Student: What is the target, and where does the binder sit?

Tutor: It is the quinol monooxygenase YgiN from Thermoactinomycetaceae. The site is an exposed strand and the helices beside it.

Student: Here is the target: MNTHFGMYVKFTSHKGKRDLLVKELLTAAKNLQSIEGCLLYIINSSSSDENTVWVTEVWESPEAHKASLLLEESKAAIERAKNLIISVESIELSTIGGKGL

And the starting 81-residue minibinder: NSSFLSRRIRTIRMDSPEDLLEEMQDELDYLKESGEGDEDKIREVEKLIEQAEDVIDSGDEEGYYSFAFGIAIFFSALVSQ

Folding the sequences together gives this model.
């Protein structure tokens, strides 16, 4: 059974900055539509914490994930987002499968 | 539970260079103690720690944020060869 490289990423934004962070993440997700190595990139606002955004990511491999950092669009998105974020928590997963994959 | 650590979870506070260095040092210690780290991976983490120290010492706050963001999201990819 082939597994993929998954991540849950929790972004905590500065107060009042969550909507701006979501806008940047949606731009990143749009740019990833042409990237075959990105299988899933879903942005979720927390229903219980107004400063929290969760991202569910699935990549074909860690190498595909690393390659996305080298894209000009990714670097630009990181630059715009870096001052919106207090903290980042990431959880690495072996994605086994499921609906949507 | 007390002797078993998951090193697949990272929390990086963007405004705390001390927390960043501590997380990176904890990863290095884990790799050395667990036997999961080969020599190349250990060397890559050591290089990243040196880079973190350099950017922190430079006083370049924008450079620090970019570096910390990279560690928070891409650490496993950055240490793979």
């Amino acid at each position: 059974m082939n597994t993929h490289f998954g991540m849950y990423v929790k972004f905590t934004s500065h107060k009042g900055k969550r909507d701006l962070l979501v806008k940047e993440l949606l731009t990143a997700a749009k740019n990833l539509q042409s990237i075959e190595g990105c299988l899933l990139y879903i942005i979720n606002s927390s229903s219980s914490d107004e400063n929290t955004v969760w991202v569910t990511e699935v990549w074909e491999s860690p190498e595909a994930h690393k390659a996305s950092l080298l894209l000009e669009e990714s670097k630009a998105a990181i630059e715009r987002a870096k001052n919106l974020i207090i903290s980042v928590e990431s959880i690495e997963l072996s994605t086994i499968g499921g609906k949507g994959l | 539970n007390s002797s078993f650590l998951s090193r697949r979870i990272r929390t990086i506070r963007m405004d705390s260079p001390e927390d960043l260095l501590e997380e990176m040092q904890d990863e290095l210690d884990y790799l050395k103690e667990s036997g999961e780290g080969d020599e190349d991976k250990i060397r890559e983490v050591e290089k990243l720690i040196e880079q973190a120290e350099d950017v922190i010492d430079s006083g370049d706050e924008e450079g620090y944020y970019s570096f910390a963001f990279g560690i928070a999201i891409f650490f496993s990819a950055l240490v793979s060869q």

How do they meet?

Tutor: The binder's R8, R10, I12 and M14 form backbone hydrogen bonds with the target's E92, S90, V88 and I86, while its fourth helix lies against target residues including H65, L69, I78 and K82. The structures and every shift in binding described here are computed predictions, unconfirmed by measurement. Each mutant is compared with the reference, the best design so far.

Student: What does G70R do to the binder?

Tutor: It scores far above the start and becomes the reference. Glycine makes no lasting contact, whereas arginine rests against the target's L69, and the binder's S66 gains a hydrogen bond to the target's K82. The long side chain probably covers exposed leucine surface, and replacing glycine may also steady the helix.

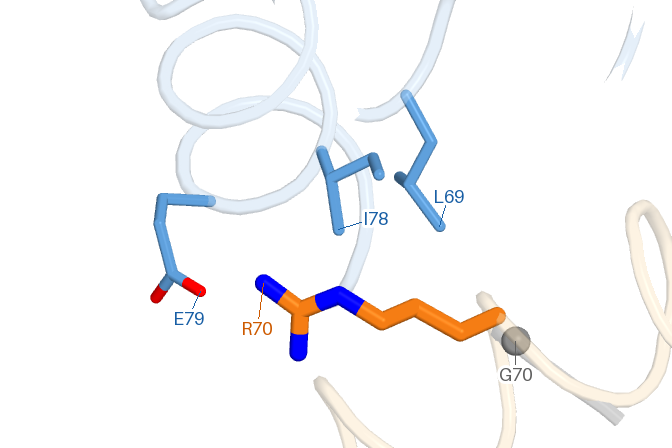
G70R near the target's L69, I78 and E79, with the old side chain gray, the new one orange and target residues blue. Here and below, any dashes link polar atoms that lie close in one sampled model; the text counts only contacts that most of the models share.

Student: And F69L, at the binder's own position 69?

Tutor: This scores above the reference and is carried forward. Phenylalanine touches the target's F11, I78, A81 and I85; leucine gives up F11 but adds K82. Farther along the helix, the binder's A77 and S80 now reach the target's P62, although two polar contacts with the target's E92 disappear. The smaller hydrophobic side chain may let the helix settle more comfortably.

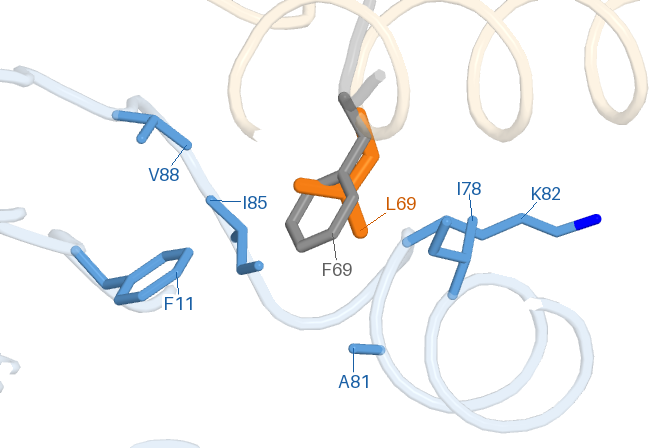
F69L among the target's F11, I78, A81, K82, I85 and V88.

Student: How does S66D fare?

Tutor: It scores below the reference. Serine hydrogen-bonds to the target's E79 and K82. Aspartate loses both bonds and puts a negative charge beside E79, which likely repels it.

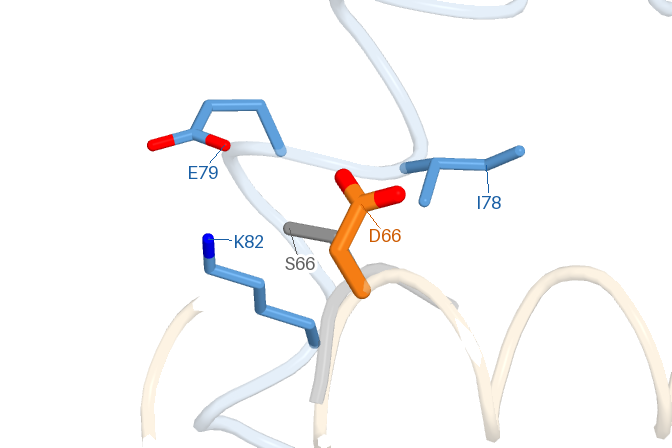
S66D beside the target's I78, E79 and K82.

Student: What about A77T?

Tutor: That mutant scores below the reference. Threonine keeps alanine's contacts with the target's F5, P62 and H65, adds K66 and hydrogen-bonds to H65, but the binder's S80 loses its bond to the target's E92. A branched side chain, less suited to helices, may cost more than the added contacts return.

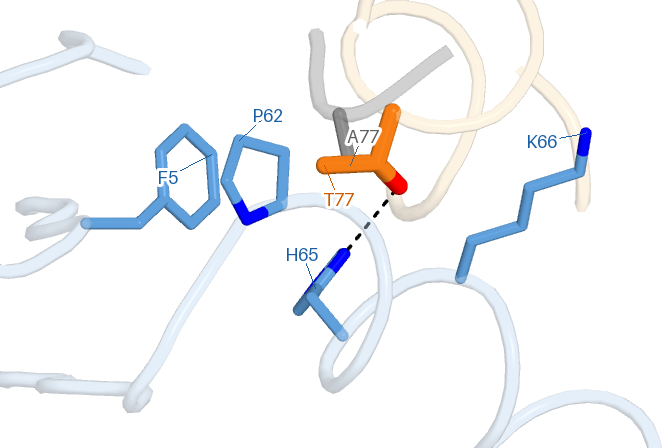
A77T with the target's F5, P62, H65 and K66.

Student: Suppose we combine R13I/L69I/I73F?

Tutor: The combination scores far below the reference, with no reliable predicted pose. Beforehand, the binder's R13 and I73 only graze the target, while its L69 is well seated. Branching at 69 or bulk at 73 could disturb the fit, but no single change can be blamed.

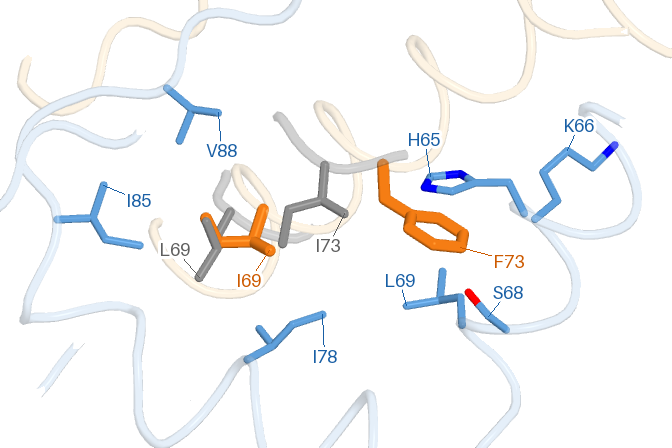
L69I and I73F, laid onto the earlier design's pose, near the target's H65, K66, S68, L69, I78, I85 and V88.

Student: What happens with R8K?

Tutor: It scores about level with the reference and is not kept. Lysine preserves arginine's backbone bond and packing with the target's E92 and adds a salt bridge. Such a charge pair may be worth little when it competes with water.

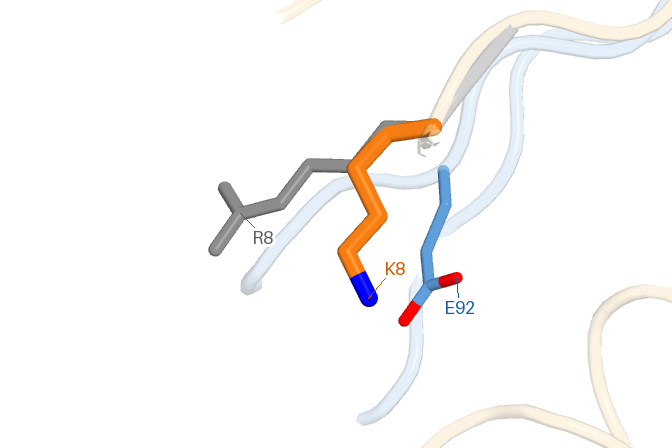
R8K next to the target's E92.

Student: And L78A?

Tutor: This one scores far below the reference. Leucine and alanine both just brush the target's K66, so the contacts do not explain the drop. Leucine may be supporting the binder's own fold.

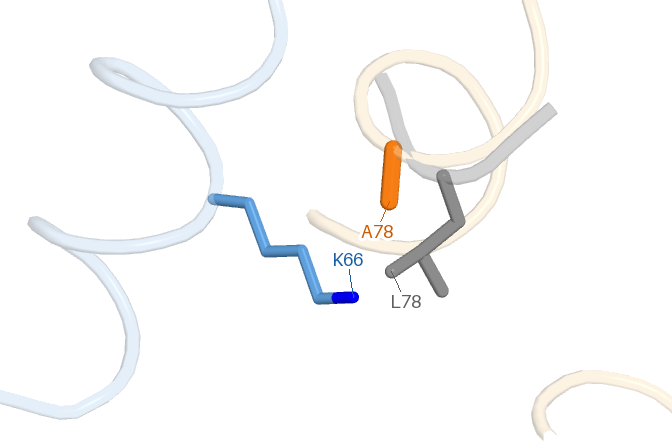
L78A near the target's K66.

Student: How about L69Y?

Tutor: Tyrosine scores far below leucine, and the binder can no longer be placed with confidence. Leucine nestles among the target's I78, A81, K82 and I85. Since phenylalanine also docks here, the ring alone is an unlikely cause; the added hydroxyl may be too long or too polar for this mostly hydrophobic patch.

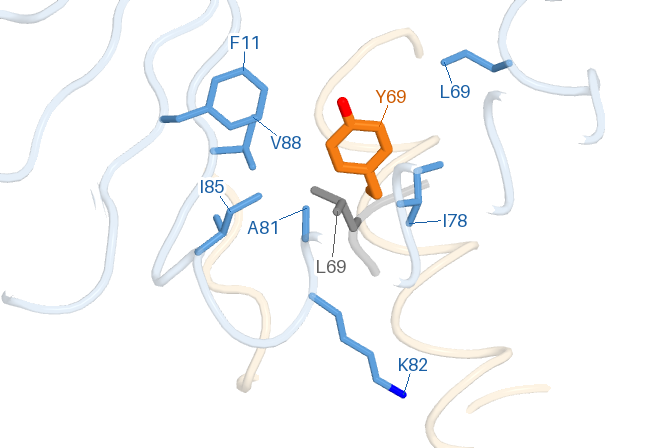
L69Y with the target's F11, L69, I78, A81, K82, I85 and V88.

Student: What does Y65D give?

Tutor: It scores roughly even with the reference, which stays. Aspartate lies against the target's K82 as tyrosine does, while the binder's E62 loses a hydrogen bond to the target's N83. The aromatic ring seems dispensable.

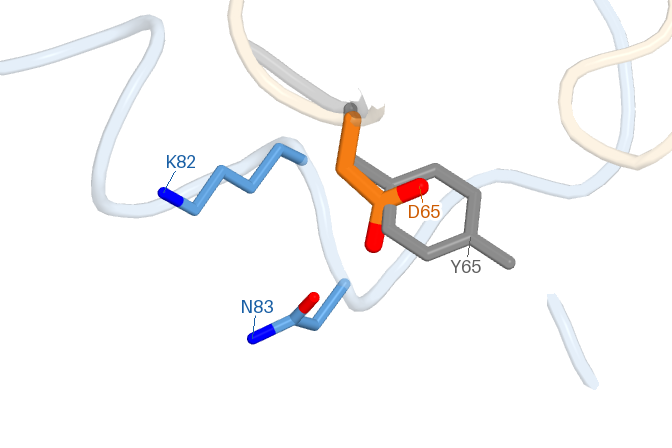
Y65D beside the target's K82 and N83.

Student: And Y65E?

Tutor: It scores far below the reference. Glutamate also lies against the target's K82 and loses that same bond to N83, and the binder's R8 stops packing against the target's E92. Charge alone cannot be the reason, given aspartate's result, and these small differences leave the gap unexplained.

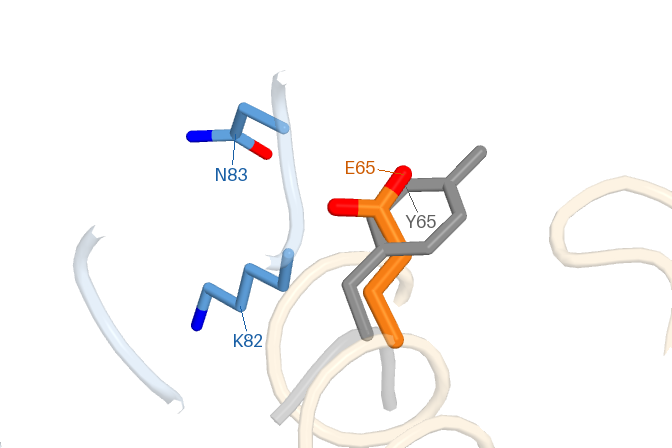
Y65E beside the target's K82 and N83.

Student: What comes of R8K/I9T/T11F?

Tutor: Together they score above the reference and replace it. K8 again forms a salt bridge with the target's E92. At 9, isoleucine's contacts with the target's E89 and I91 give way to threonine's light touch on S90 and I91. At 11, threonine hardly reaches the target, whereas phenylalanine lies across its S87 and E89. The ring plausibly helps by covering the paired strand, and R8K alone makes little difference, but neither of the other changes is tested separately.

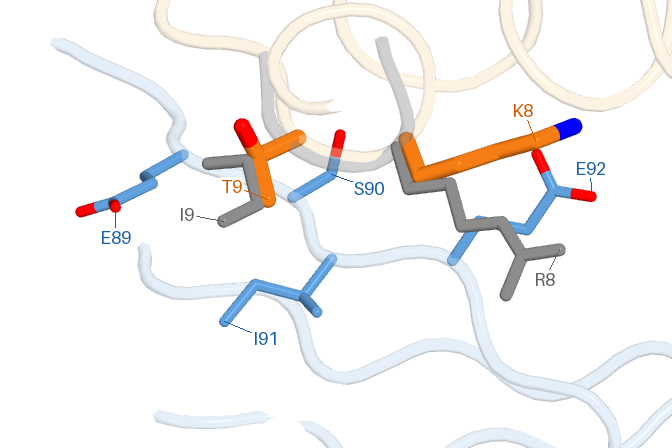
R8K and I9T along the target's E89, S90, I91 and E92.

Student: What about V45L?

Tutor: It scores below the new reference. Neither side chain, in the binder's third helix, makes lasting contact with the target, so any cost probably comes from packing within the binder.

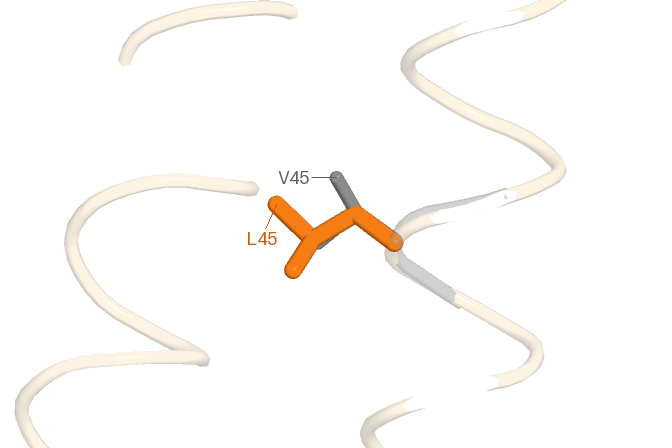
V45L, with no target residue close enough to be drawn.

Student: And S66D on this reference?

Tutor: Again it scores below. Serine's hydrogen bonds to the target's E79 and K82 give way to like charges at E79, and this time the binder's A77 and S80 also lose contact with the target's P62. Seeing the drop in two backgrounds supports repulsion and lost bonds as the explanation.

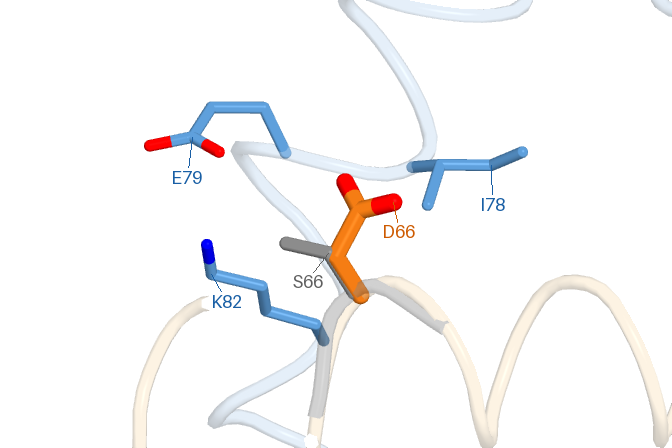
S66D with the target's I78, E79 and K82.

Student: How does A72L do?

Tutor: The mutant scores far below the reference. Both side chains touch the target's V88, so the contacts alone give no reason. Perhaps there is room for only a methyl group where this helix meets the target's strand.

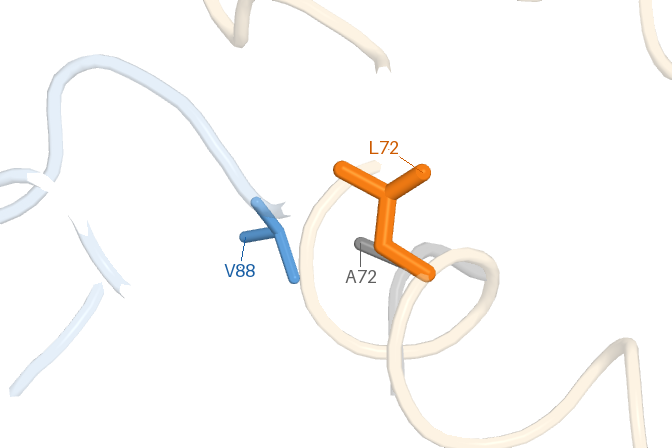
A72L against the target's V88.

Student: What about R10Y/P17L/D40E?

Tutor: This set scores far below the reference and yields no dependable pose. The binder's R10 normally bonds to the target's S90 through its backbone, which tyrosine could in principle also do, while P17 and D40 have no persistent target contact. The fold or the strand pairing may suffer, but the cause is unresolved.

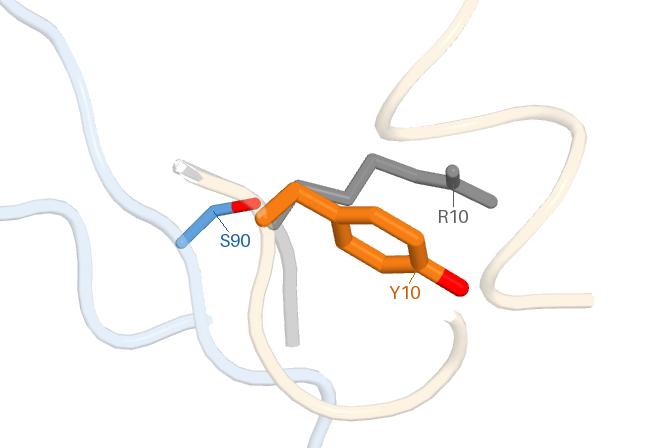
R10Y by the target's S90.

Student: And K8R/V55A/Y65E?

Tutor: It scores far below the reference, and its placement is uncertain. In the reference, K8 pairs with the target's E92, Y65 leans on the target's K82, and V55 has no steady contact. Y65E is the likeliest suspect, given its earlier result alone, though V55A could also loosen the binder's core.

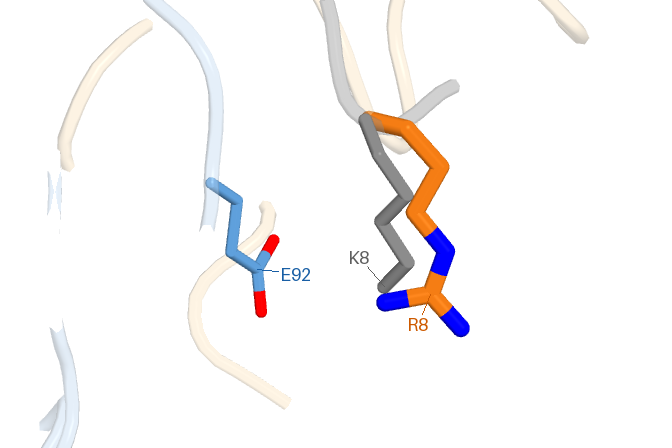
K8R by the target's E92.

Student: Which design comes out best overall?

Tutor: The one carrying R8K/I9T/T11F/F69L/G70R, which scores far above the start and has a confidently predicted interface: NSSFLSRKTRFIRMDSPEDLLEEMQDELDYLKESGEGDEDKIREVEKLIEQAEDVIDSGDEEGYYSFALRIAIFFSALVSQ

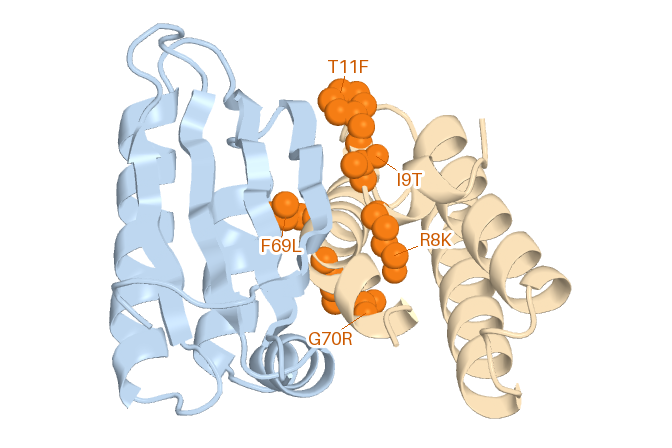
The whole final complex, with the target pale blue, the binder pale orange and side chains that differ from the start as orange spheres.

Student: So what does this target want from a binder?

Tutor: The predictions favor backbone pairing with the target's I86, V88, S90 and E92, with a helix packed alongside. On the binder's strand, they favor F11 together with K8 and T9. On the helix, they favor leucine at 69 for the target's I78, A81 and I85, arginine at 70 over the target's L69, and a small, neutral hydrogen-bonding residue at 66 between the target's E79 and K82. Positions 72 and 77 do best as alanine, and L78 and V45 are worth keeping despite little or no target contact. The predictions disfavor aspartate at 66, tyrosine at 69, glutamate at 65 and extra bulk at 72 or 77.